Biochemist: The target is a DUF2716 domain-containing protein from Streptomycetaceae: MGEPRRPEESPLFAPFAELVRVAHAEPLLRQLYPWTGMWELHFSRCTEIRHTWDIPYIGTLGDGRYCVEGPCRTSPRIAETDNAQAAVTIVIDHLPPHCGPAFIGNAEELAAYERAQDSR

The starting nanobody, numbered sequentially rather than by an antibody scheme, is: EVQLVESGGGLVQPGGSLRLSCAASGFTISGYDMSWVRQAPGKGLEWIGRILILGFPFYNPSLKSLVTISRDNSKNTLYLQMNSLRAEDTATYYCARSYFGTMGEPDIWGQGTTVTVSS

Predicted starting complex, target first:
């Protein structure tokens, strides 16, 4: 069984680290639940499984550029850029309305909470 | 083998501070999303925060002023500093790793360390 490869050896590590640094500087994103995988940066509006999939995510391309995808995996790509800040700005501009601090719970519980708020 | 071991729990008085440690073996923590999660007696799991690569922490908004997540890559160890502890902070505290292919779901959990805040 192979061990996970050391991340610093990937050519994607430096561009991805820069992306995370830039995203972390944004207060609107710091209040959300972040997760990463496959050199992608994702944000969830809730903290437990299942997570939400209503915020675009940012992937790193093999040439050191970024792509903004989503919010669903089947959605058309939103943008490509060589600038981490530009990619993060696009995510912020696509946050759901009234996106607040991460909800403690899963996506189904959040949806129920939001329905209760809307029916008032 | 891949393993997480928490330590540093115990009895502490209200208003006190405590630092928990999570020693990792079998992998390098700097390459993974690492989390702290707690479970109070009779309650569900509550997310405390995650630390992403290069040490960028994101917190449960209701706890962010009370906790600090950090790591020491030379010791392959994750830390949770807790301040101004209250009775409601009594819980078992877990660290967890999210593996690259799990889409943010933790795949390795520690056994937990128990913190009791009591006079």
């Amino acid at each position: 069984m192979g061990e996970p490869r050391r991340p610093e050896e990937s050519p994607l590590f430096a561009p991805f680290a820069e992306l995370v640094r830039v995203a972390h500087a944004e207060p609107l994103l710091r209040q959300l639940y972040p997760w990463t995988g496959m050199w992608e940066l994702h944000f969830s509006r809730c903290t437990e499984i299942r997570h939400t999939w209503d915020i675009p995510y940012i992937g790193t391309l093999g040439d050191g550029r970024y792509c903004v995808e989503g919010p669903c995996r089947t959605s058309p790509r939103i943008a490509e850029t060589d600038n981490a800040q530009a990619a993060v700005t696009i995510v912020i501009d696509h946050l759901p309305p009234h996106c607040g601090p991460a909800f403690i719970g899963n996506a189904e519980e959040l949806a129920a909470y939001e329905r209760a708020q809307d029916s008032r | 083998e891949v393993q997480l071991v928490e330590s540093g729990g115990g009895l502490v008085q209200p208003g006190g501070s405590l630092r928990l440690s999570c020693a990792a073996s079998g992998f390098t923590i700097s390459g993974y999303d690492m989390s702290w999660v707690r479970q109070a007696p009779g309650k569900g799991l509550e997310w405390i925060g995650r630390i992403l690569i290069l040490g960028f922490p994101f917190y449960n908004p209701s706890l962010k002023s009370l906790v600090t997540i950090s790591r020491d890559n030379s010791k392959n160890t994750l830390y949770l500093q807790m301040n101004s502890l209250r009775a409601e902070d009594t819980a078992t505290y877990y660290c967890a790793r999210s593996y690259f292919g799990t889409m943010g779901e933790p795949d390795i959990w520690g056994q937990g360390t128990t913190v009791t805040v009591s006079s």

Structural biologist: Every structure and every effect on binding discussed here comes from computation, not from measurement.

Biochemist: The first mutant changes the binder's Leu52 to Tyr and Met103 to Phe. What happens?

Structural biologist: Leu52, in CDR2, rests against the target's Val20, Pro34 and Thr36, while Met103, in CDR3, meets its Trp35 and Trp53. The mutant ranks far worse, and no reliable pose emerges. The bulkier rings may not fit, but neither swap can be blamed alone.

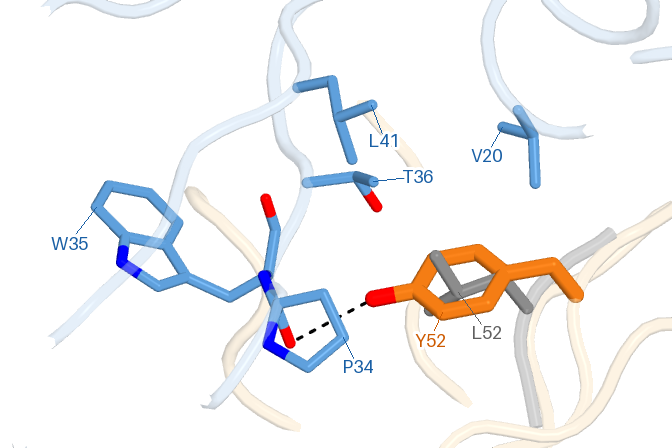
Leu52 to Tyr, with the old side chain gray, the new one orange, and target residues including Val20, Pro34 and Thr36 blue. Throughout, dashed lines are the polar contacts of just the one model drawn; the discussion ignores those that don't recur across predictions.

Biochemist: What about the binder's Phe56 to Arg?

Structural biologist: This CDR2 ring lies against Val20, Arg21 and His24 on a target helix. The mutant is a far poorer predicted binder, with no dependable placement. A positive charge probably suits neither the nonpolar valine nor the nearby arginine.

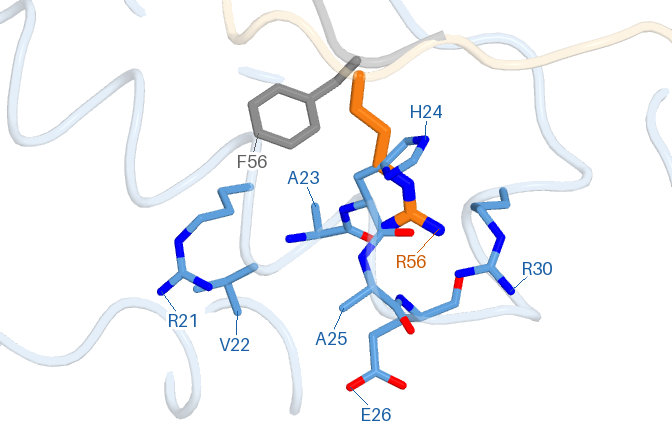
Phe56 to Arg, overlaid on the parent's pose near target Arg21, His24 and Arg30.

Biochemist: And Ser30 to Thr together with Arg50 to Leu in the binder?

Structural biologist: Ser30, in CDR1, hydrogen-bonds to target Glu8. Arg50, in CDR2, leans on target Tyr33 and Pro34, hydrogen-bonding to the tyrosine and to the proline's backbone. The ranking hardly moves, so the parent sequence stays. Thr30 keeps its bond, while Leu50 keeps the packing but loses the hydrogen bonds, suggesting that packing may be the main job there.

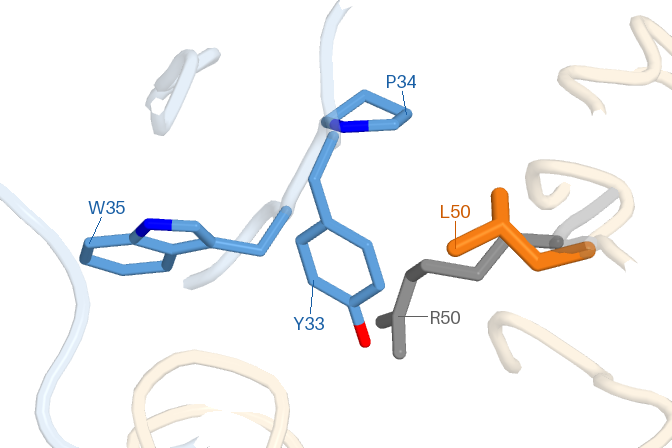
Arg50 to Leu beside target Tyr33, Pro34 and Trp35.

Biochemist: How does the binder's Phe56 to His fare?

Structural biologist: With that ring replaced beside target Val20, Arg21 and His24, the mutant ranks lower. Its pose is too uncertain to read contacts from. Histidine is aromatic but more polar, so I suspect this spot prefers a hydrophobic side chain.

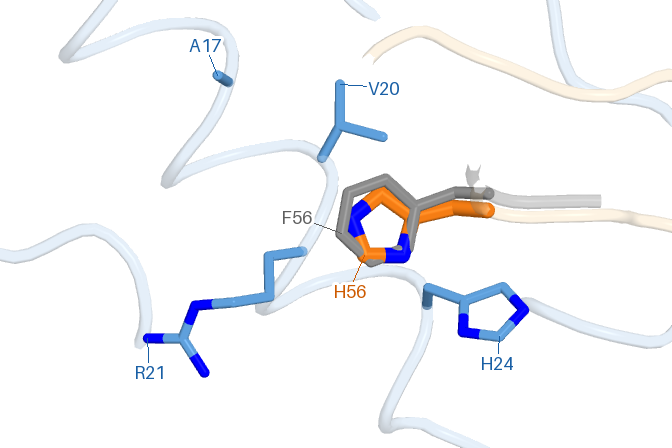
Phe56 to His near target Val20, Arg21 and His24.

Biochemist: What does the binder's Leu54 to Val do?

Structural biologist: Leu54, in CDR2, touches the target's helical Phe13 and Ala17. The modelled interface improves, and this becomes the parent sequence. Val54 retains those partners and adds target Phe16 and Val20, although the binder's Ile53 gives up Phe13 and Ala17. The compact, branched side chain seems to nestle better into this hydrophobic patch.

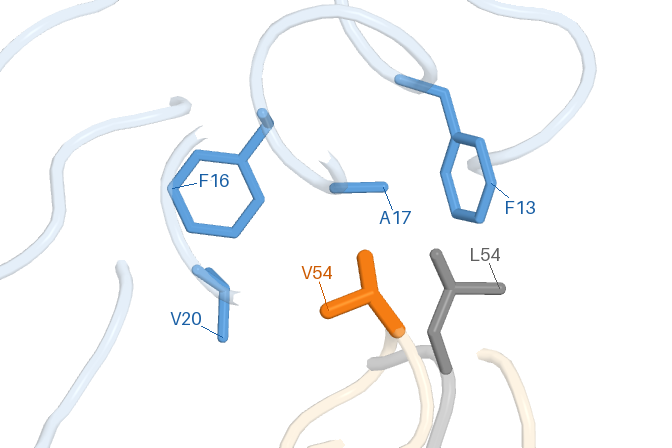
Leu54 to Val among target Phe13, Phe16, Ala17 and Val20.

Biochemist: Suppose the binder takes Asp33 to Leu and Thr102 to Val.

Structural biologist: Asp33, in CDR1, hydrogen-bonds to the side chain and backbone of target Thr36; Thr102, in CDR3, has no consistent partner. This mutant is predicted to bind much worse. Leu33 only grazes target Pro34, Trp35 and Thr36, and Val102 merely brushes Thr36 and Gly37. Losing aspartate's short, charged fit is a plausible cause, though the swaps aren't separated.

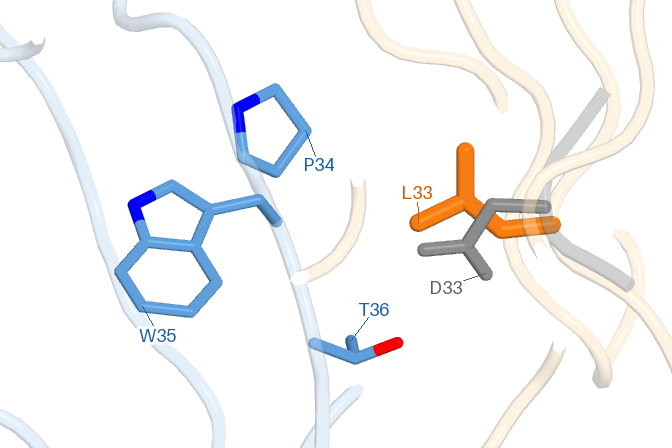
Asp33 to Leu beside target Pro34, Trp35 and Thr36.

Biochemist: And the binder's Phe58 to Trp?

Structural biologist: Phe58, in CDR2, sits among target His24, Arg30, Pro34 and Phe43. The mutant ranks higher, so Trp58 joins Val54 in the parent sequence. It keeps those contacts, reaches target Val20 and Ala23, and hydrogen-bonds to the target backbone at Arg30 and Leu32. The indole probably fills the hollow more fully, and it offers an NH donor that phenylalanine lacks.

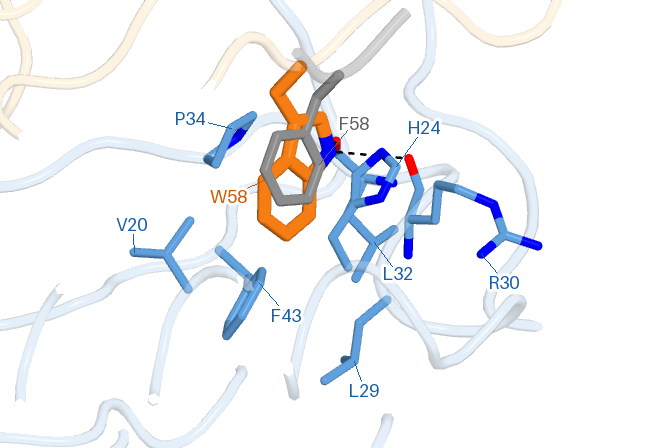
Phe58 to Trp amid target Val20, His24, Arg30, Leu32, Pro34 and Phe43.

Biochemist: What comes of the binder's Val54 to Phe?

Structural biologist: Val54 contacts target Phe13, Phe16, Ala17 and Val20. The modelled interface deteriorates sharply. Phenylalanine touches the same residues, but the binder's Trp58 loses its bond to target Arg30, and its Phe100 leaves target Gry37. The extra bulk may prop the binder away from its other contacts.

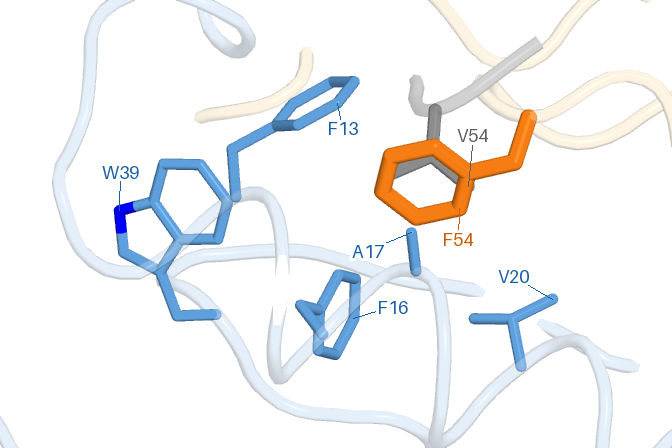
Val54 to Phe against target Phe13, Phe16, Ala17 and Val20.

Biochemist: How about the binder's Trp58 to Ile?

Structural biologist: Trp58 spans the target hollow around His24, Pro34 and Phe43 and bonds to the backbone there. The mutant ranks far lower and cannot be placed with confidence. Isoleucine presumably lacks the broad, flat surface that either aromatic residue supplies.

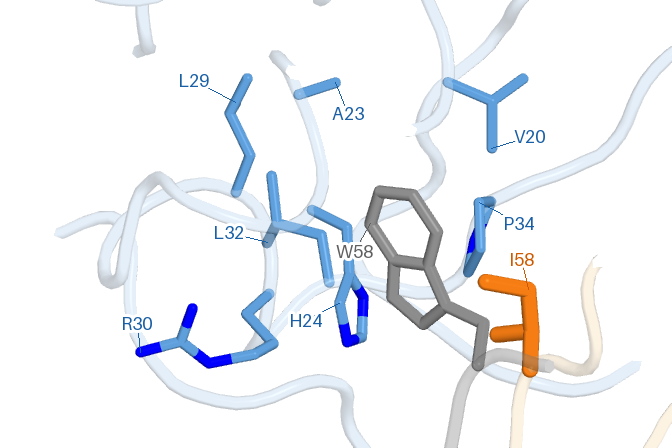
Trp58 to Ile near target Val20, His24, Arg30 and Pro34.

Biochemist: What follows from the binder's Asp33 to Gln?

Structural biologist: Asp33 holds target Thr36 by its side chain and backbone. The mutant is a much poorer predicted binder. Yet Gln33 makes equivalent hydrogen bonds, so those alone don't explain the result. The binder's Trp58 loses target Val20 and its bond to Arg30, hinting that extra length disturbs the seating; the missing charge could matter too.

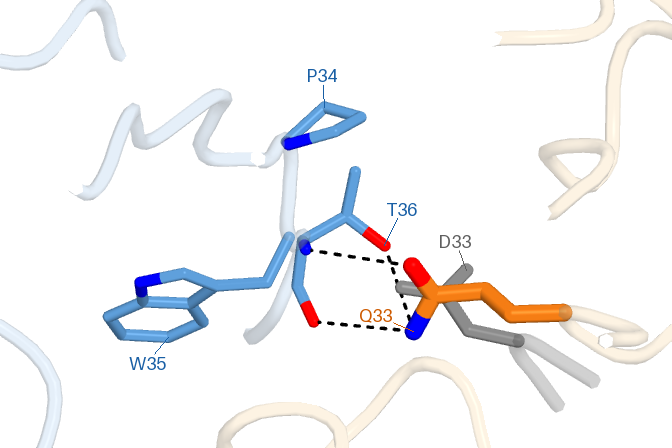
Asp33 to Gln next to target Pro34, Trp35 and Thr36.

Biochemist: And Gly104 to Tyr, in the binder's CDR3?

Structural biologist: Gly104 only skims target Trp35 and His51. This one ranks worse. The tyrosine makes just glancing contact with target Ile49, so it may cost the loop flexibility while gaining little packing.

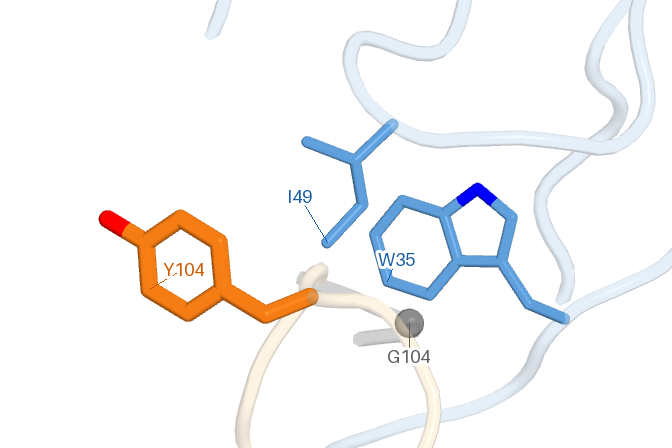
Gly104 to Tyr near target Trp35 and Ile49.

Biochemist: What is the effect of the binder's Asp33 to Tyr?

Structural biologist: This again replaces the hydrogen-bonding partner of target Thr36. The mutant is predicted to bind far worse, with no trustworthy pose. Taken with leucine and glutamine, that suggests a site suited to a short, acidic side chain.

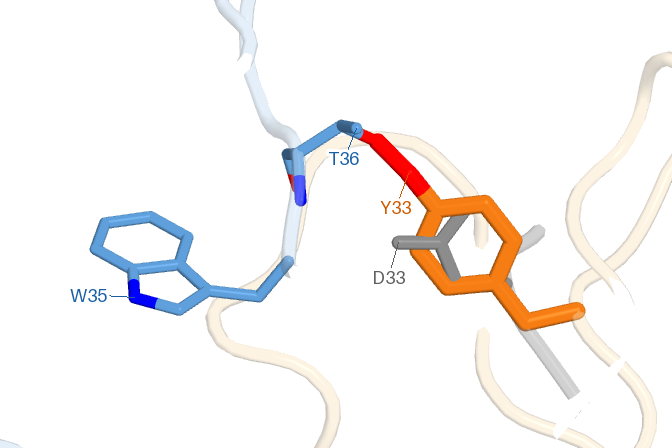
Asp33 to Tyr beside target Trp35 and Thr36.

Biochemist: And the binder's Phe56 to Gly?

Structural biologist: That removes the ring covering target Val20, Arg21 and His24. The modelled interface deteriorates greatly. Gly56 scarcely reaches His24, and the binder's Trp58 loses Val20 and its bond to target Arg30. The helix face is probably left uncovered, and the loop may be looser.

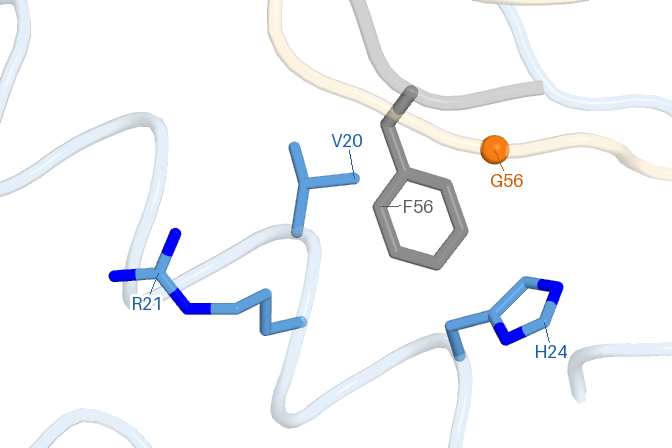
Phe56 to Gly opposite target Val20, Arg21 and His24.

Biochemist: What if the binder combines Phe56 to Trp with Gly104 to Ala?

Structural biologist: Phe56 lies on target Val20, Arg21 and His24, while Gly104 brushes target Trp35 and His51. The pair ranks far worse. Ala104 settles against Trp35, but the pose shifts: Trp56 occupies the hollow that held the binder's Trp58, which moves onto target Tyr33 and Thr47, and the framework's Trp47 loses its hold there. Position 56 may be overfilled, though the alanine could contribute.

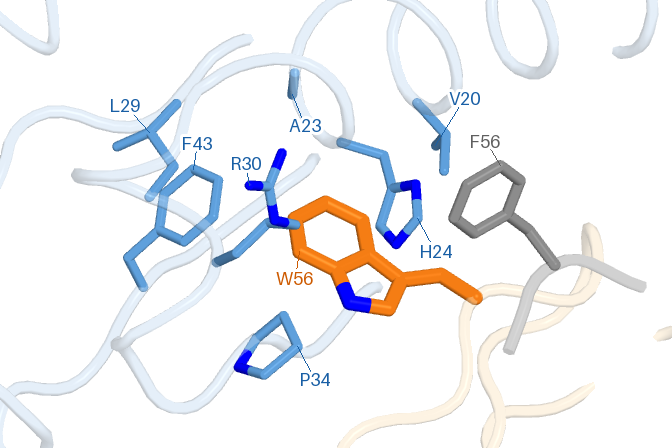
Phe56 to Trp among target Val20, His24, Arg30, Pro34 and Phe43.

Biochemist: How does the binder's Tyr99 to Ser turn out?

Structural biologist: In the parent sequence, this CDR3 residue has no lasting target contact. Predicted binding is essentially unchanged, and the swap isn't kept. Serine finds no steady partner either, so the position appears to contribute little directly.

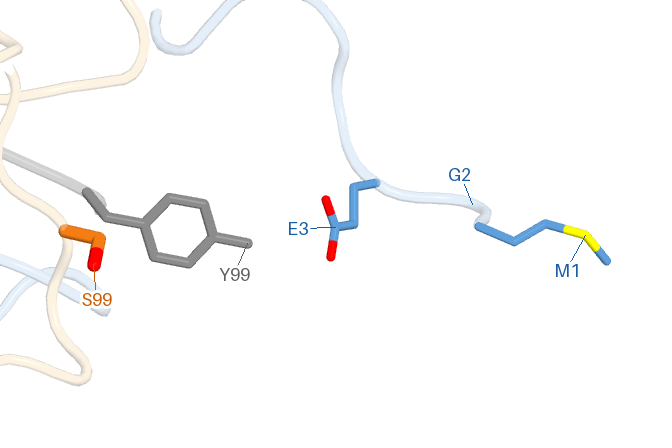
Tyr99 to Ser with target Met1, Gly2 and Glu3.

Biochemist: What about Phe56 to Leu with Thr102 to Gly in the binder?

Structural biologist: Phe56 covers target Val20, Arg21 and His24, and Thr102 now lightly touches target Trp35. The mutant is a better predicted binder, and both swaps enter the parent sequence. Leu56 keeps the ring's partners, so aromaticity seems dispensable. Gly102 grazes target Trp35 and Gly37, while the binder's Phe100 gains a backbone-to-backbone hydrogen bond with target Met38. Glycine may let CDR3 bend into place, but neither swap can take sole credit.

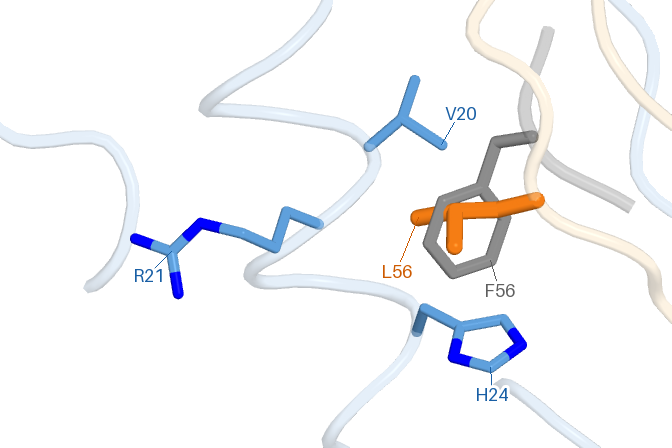
Phe56 to Leu against target Val20, Arg21 and His24.

Biochemist: And the binder's Phe100 to His?

Structural biologist: Besides that backbone bond, Phe100 presses against target Pro4, Thr36, Met38 and Trp39. The mutant ranks lower. His100 makes only faint contact with target Thr36, Gly37 and Met38, and the bond is gone. A smaller, more polar ring probably suits this largely nonpolar surface less well.

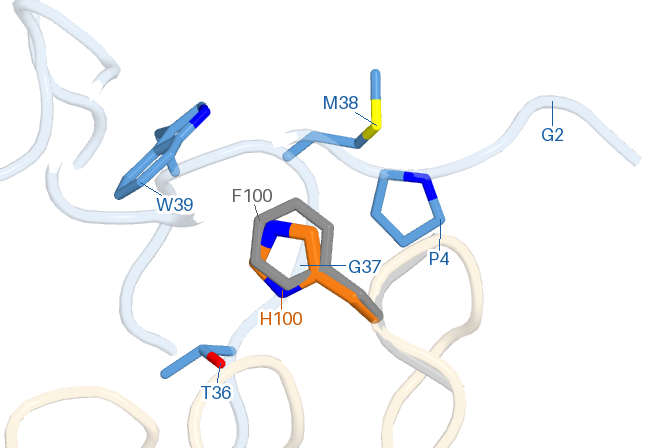
Phe100 to His near target Pro4, Thr36, Met38 and Trp39.

Biochemist: Which design comes out on top?

Structural biologist: The one carrying Leu54 to Val, Phe56 to Leu, Phe58 to Trp and Thr102 to Gly. It ranks far better than the start, with a confidently predicted interface: EVQLVESGGGLVQPGGSLRLSCAASGFTISGYDMSWVRQAPGKGLEWIGRILIVGLPWYNPSLKSLVTISRDNSKNTLYLQMNSLRAEDTATYYCARSYFGGMGEPDIWGQGTTVTVSS

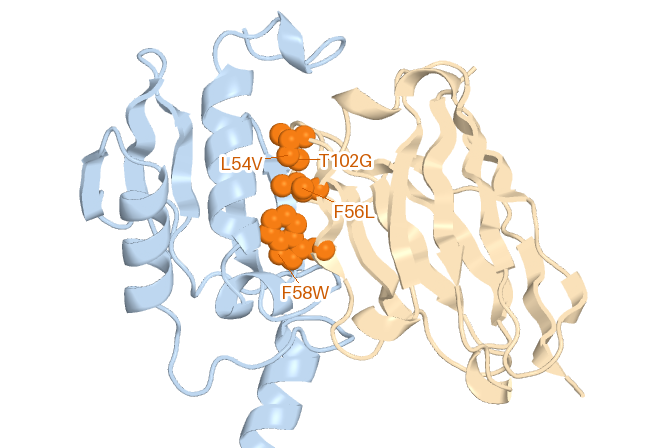
The final complex, with the target pale blue, the binder pale orange, and side chains that differ from the start as orange spheres.

Biochemist: So what does this target want from a binder?

Structural biologist: The predictions favor a hydrophobic CDR2 with carefully sized side chains. Compact Val54 fits target Phe13, Phe16, Ala17 and Val20. A medium-sized nonpolar residue at binder position 56 covers target Val20, Arg21 and His24. The binder's Trp58 fills the hollow by target Pro34 and Phe43 and bonds to the backbone, at Leu29 in the final model.

They also favor keeping the binder's Asp33 on target Thr36 and its Phe100 against Met38 and Trp39, with glycine at binder position 104 and perhaps 102. Around these, the binder's Trp47 and Arg50 meet target Tyr33 and Pro34, and its Met103 meets Trp35 and Trp53, though their individual importance is unresolved. Binder positions 30, 50 and 99 tolerate the swaps tried.

The predictions argue against bulk at 54, a polar, charged, absent or possibly oversized side chain at 56, a smaller aliphatic residue at 58, histidine at 100, and anything larger or less polar in place of Asp33.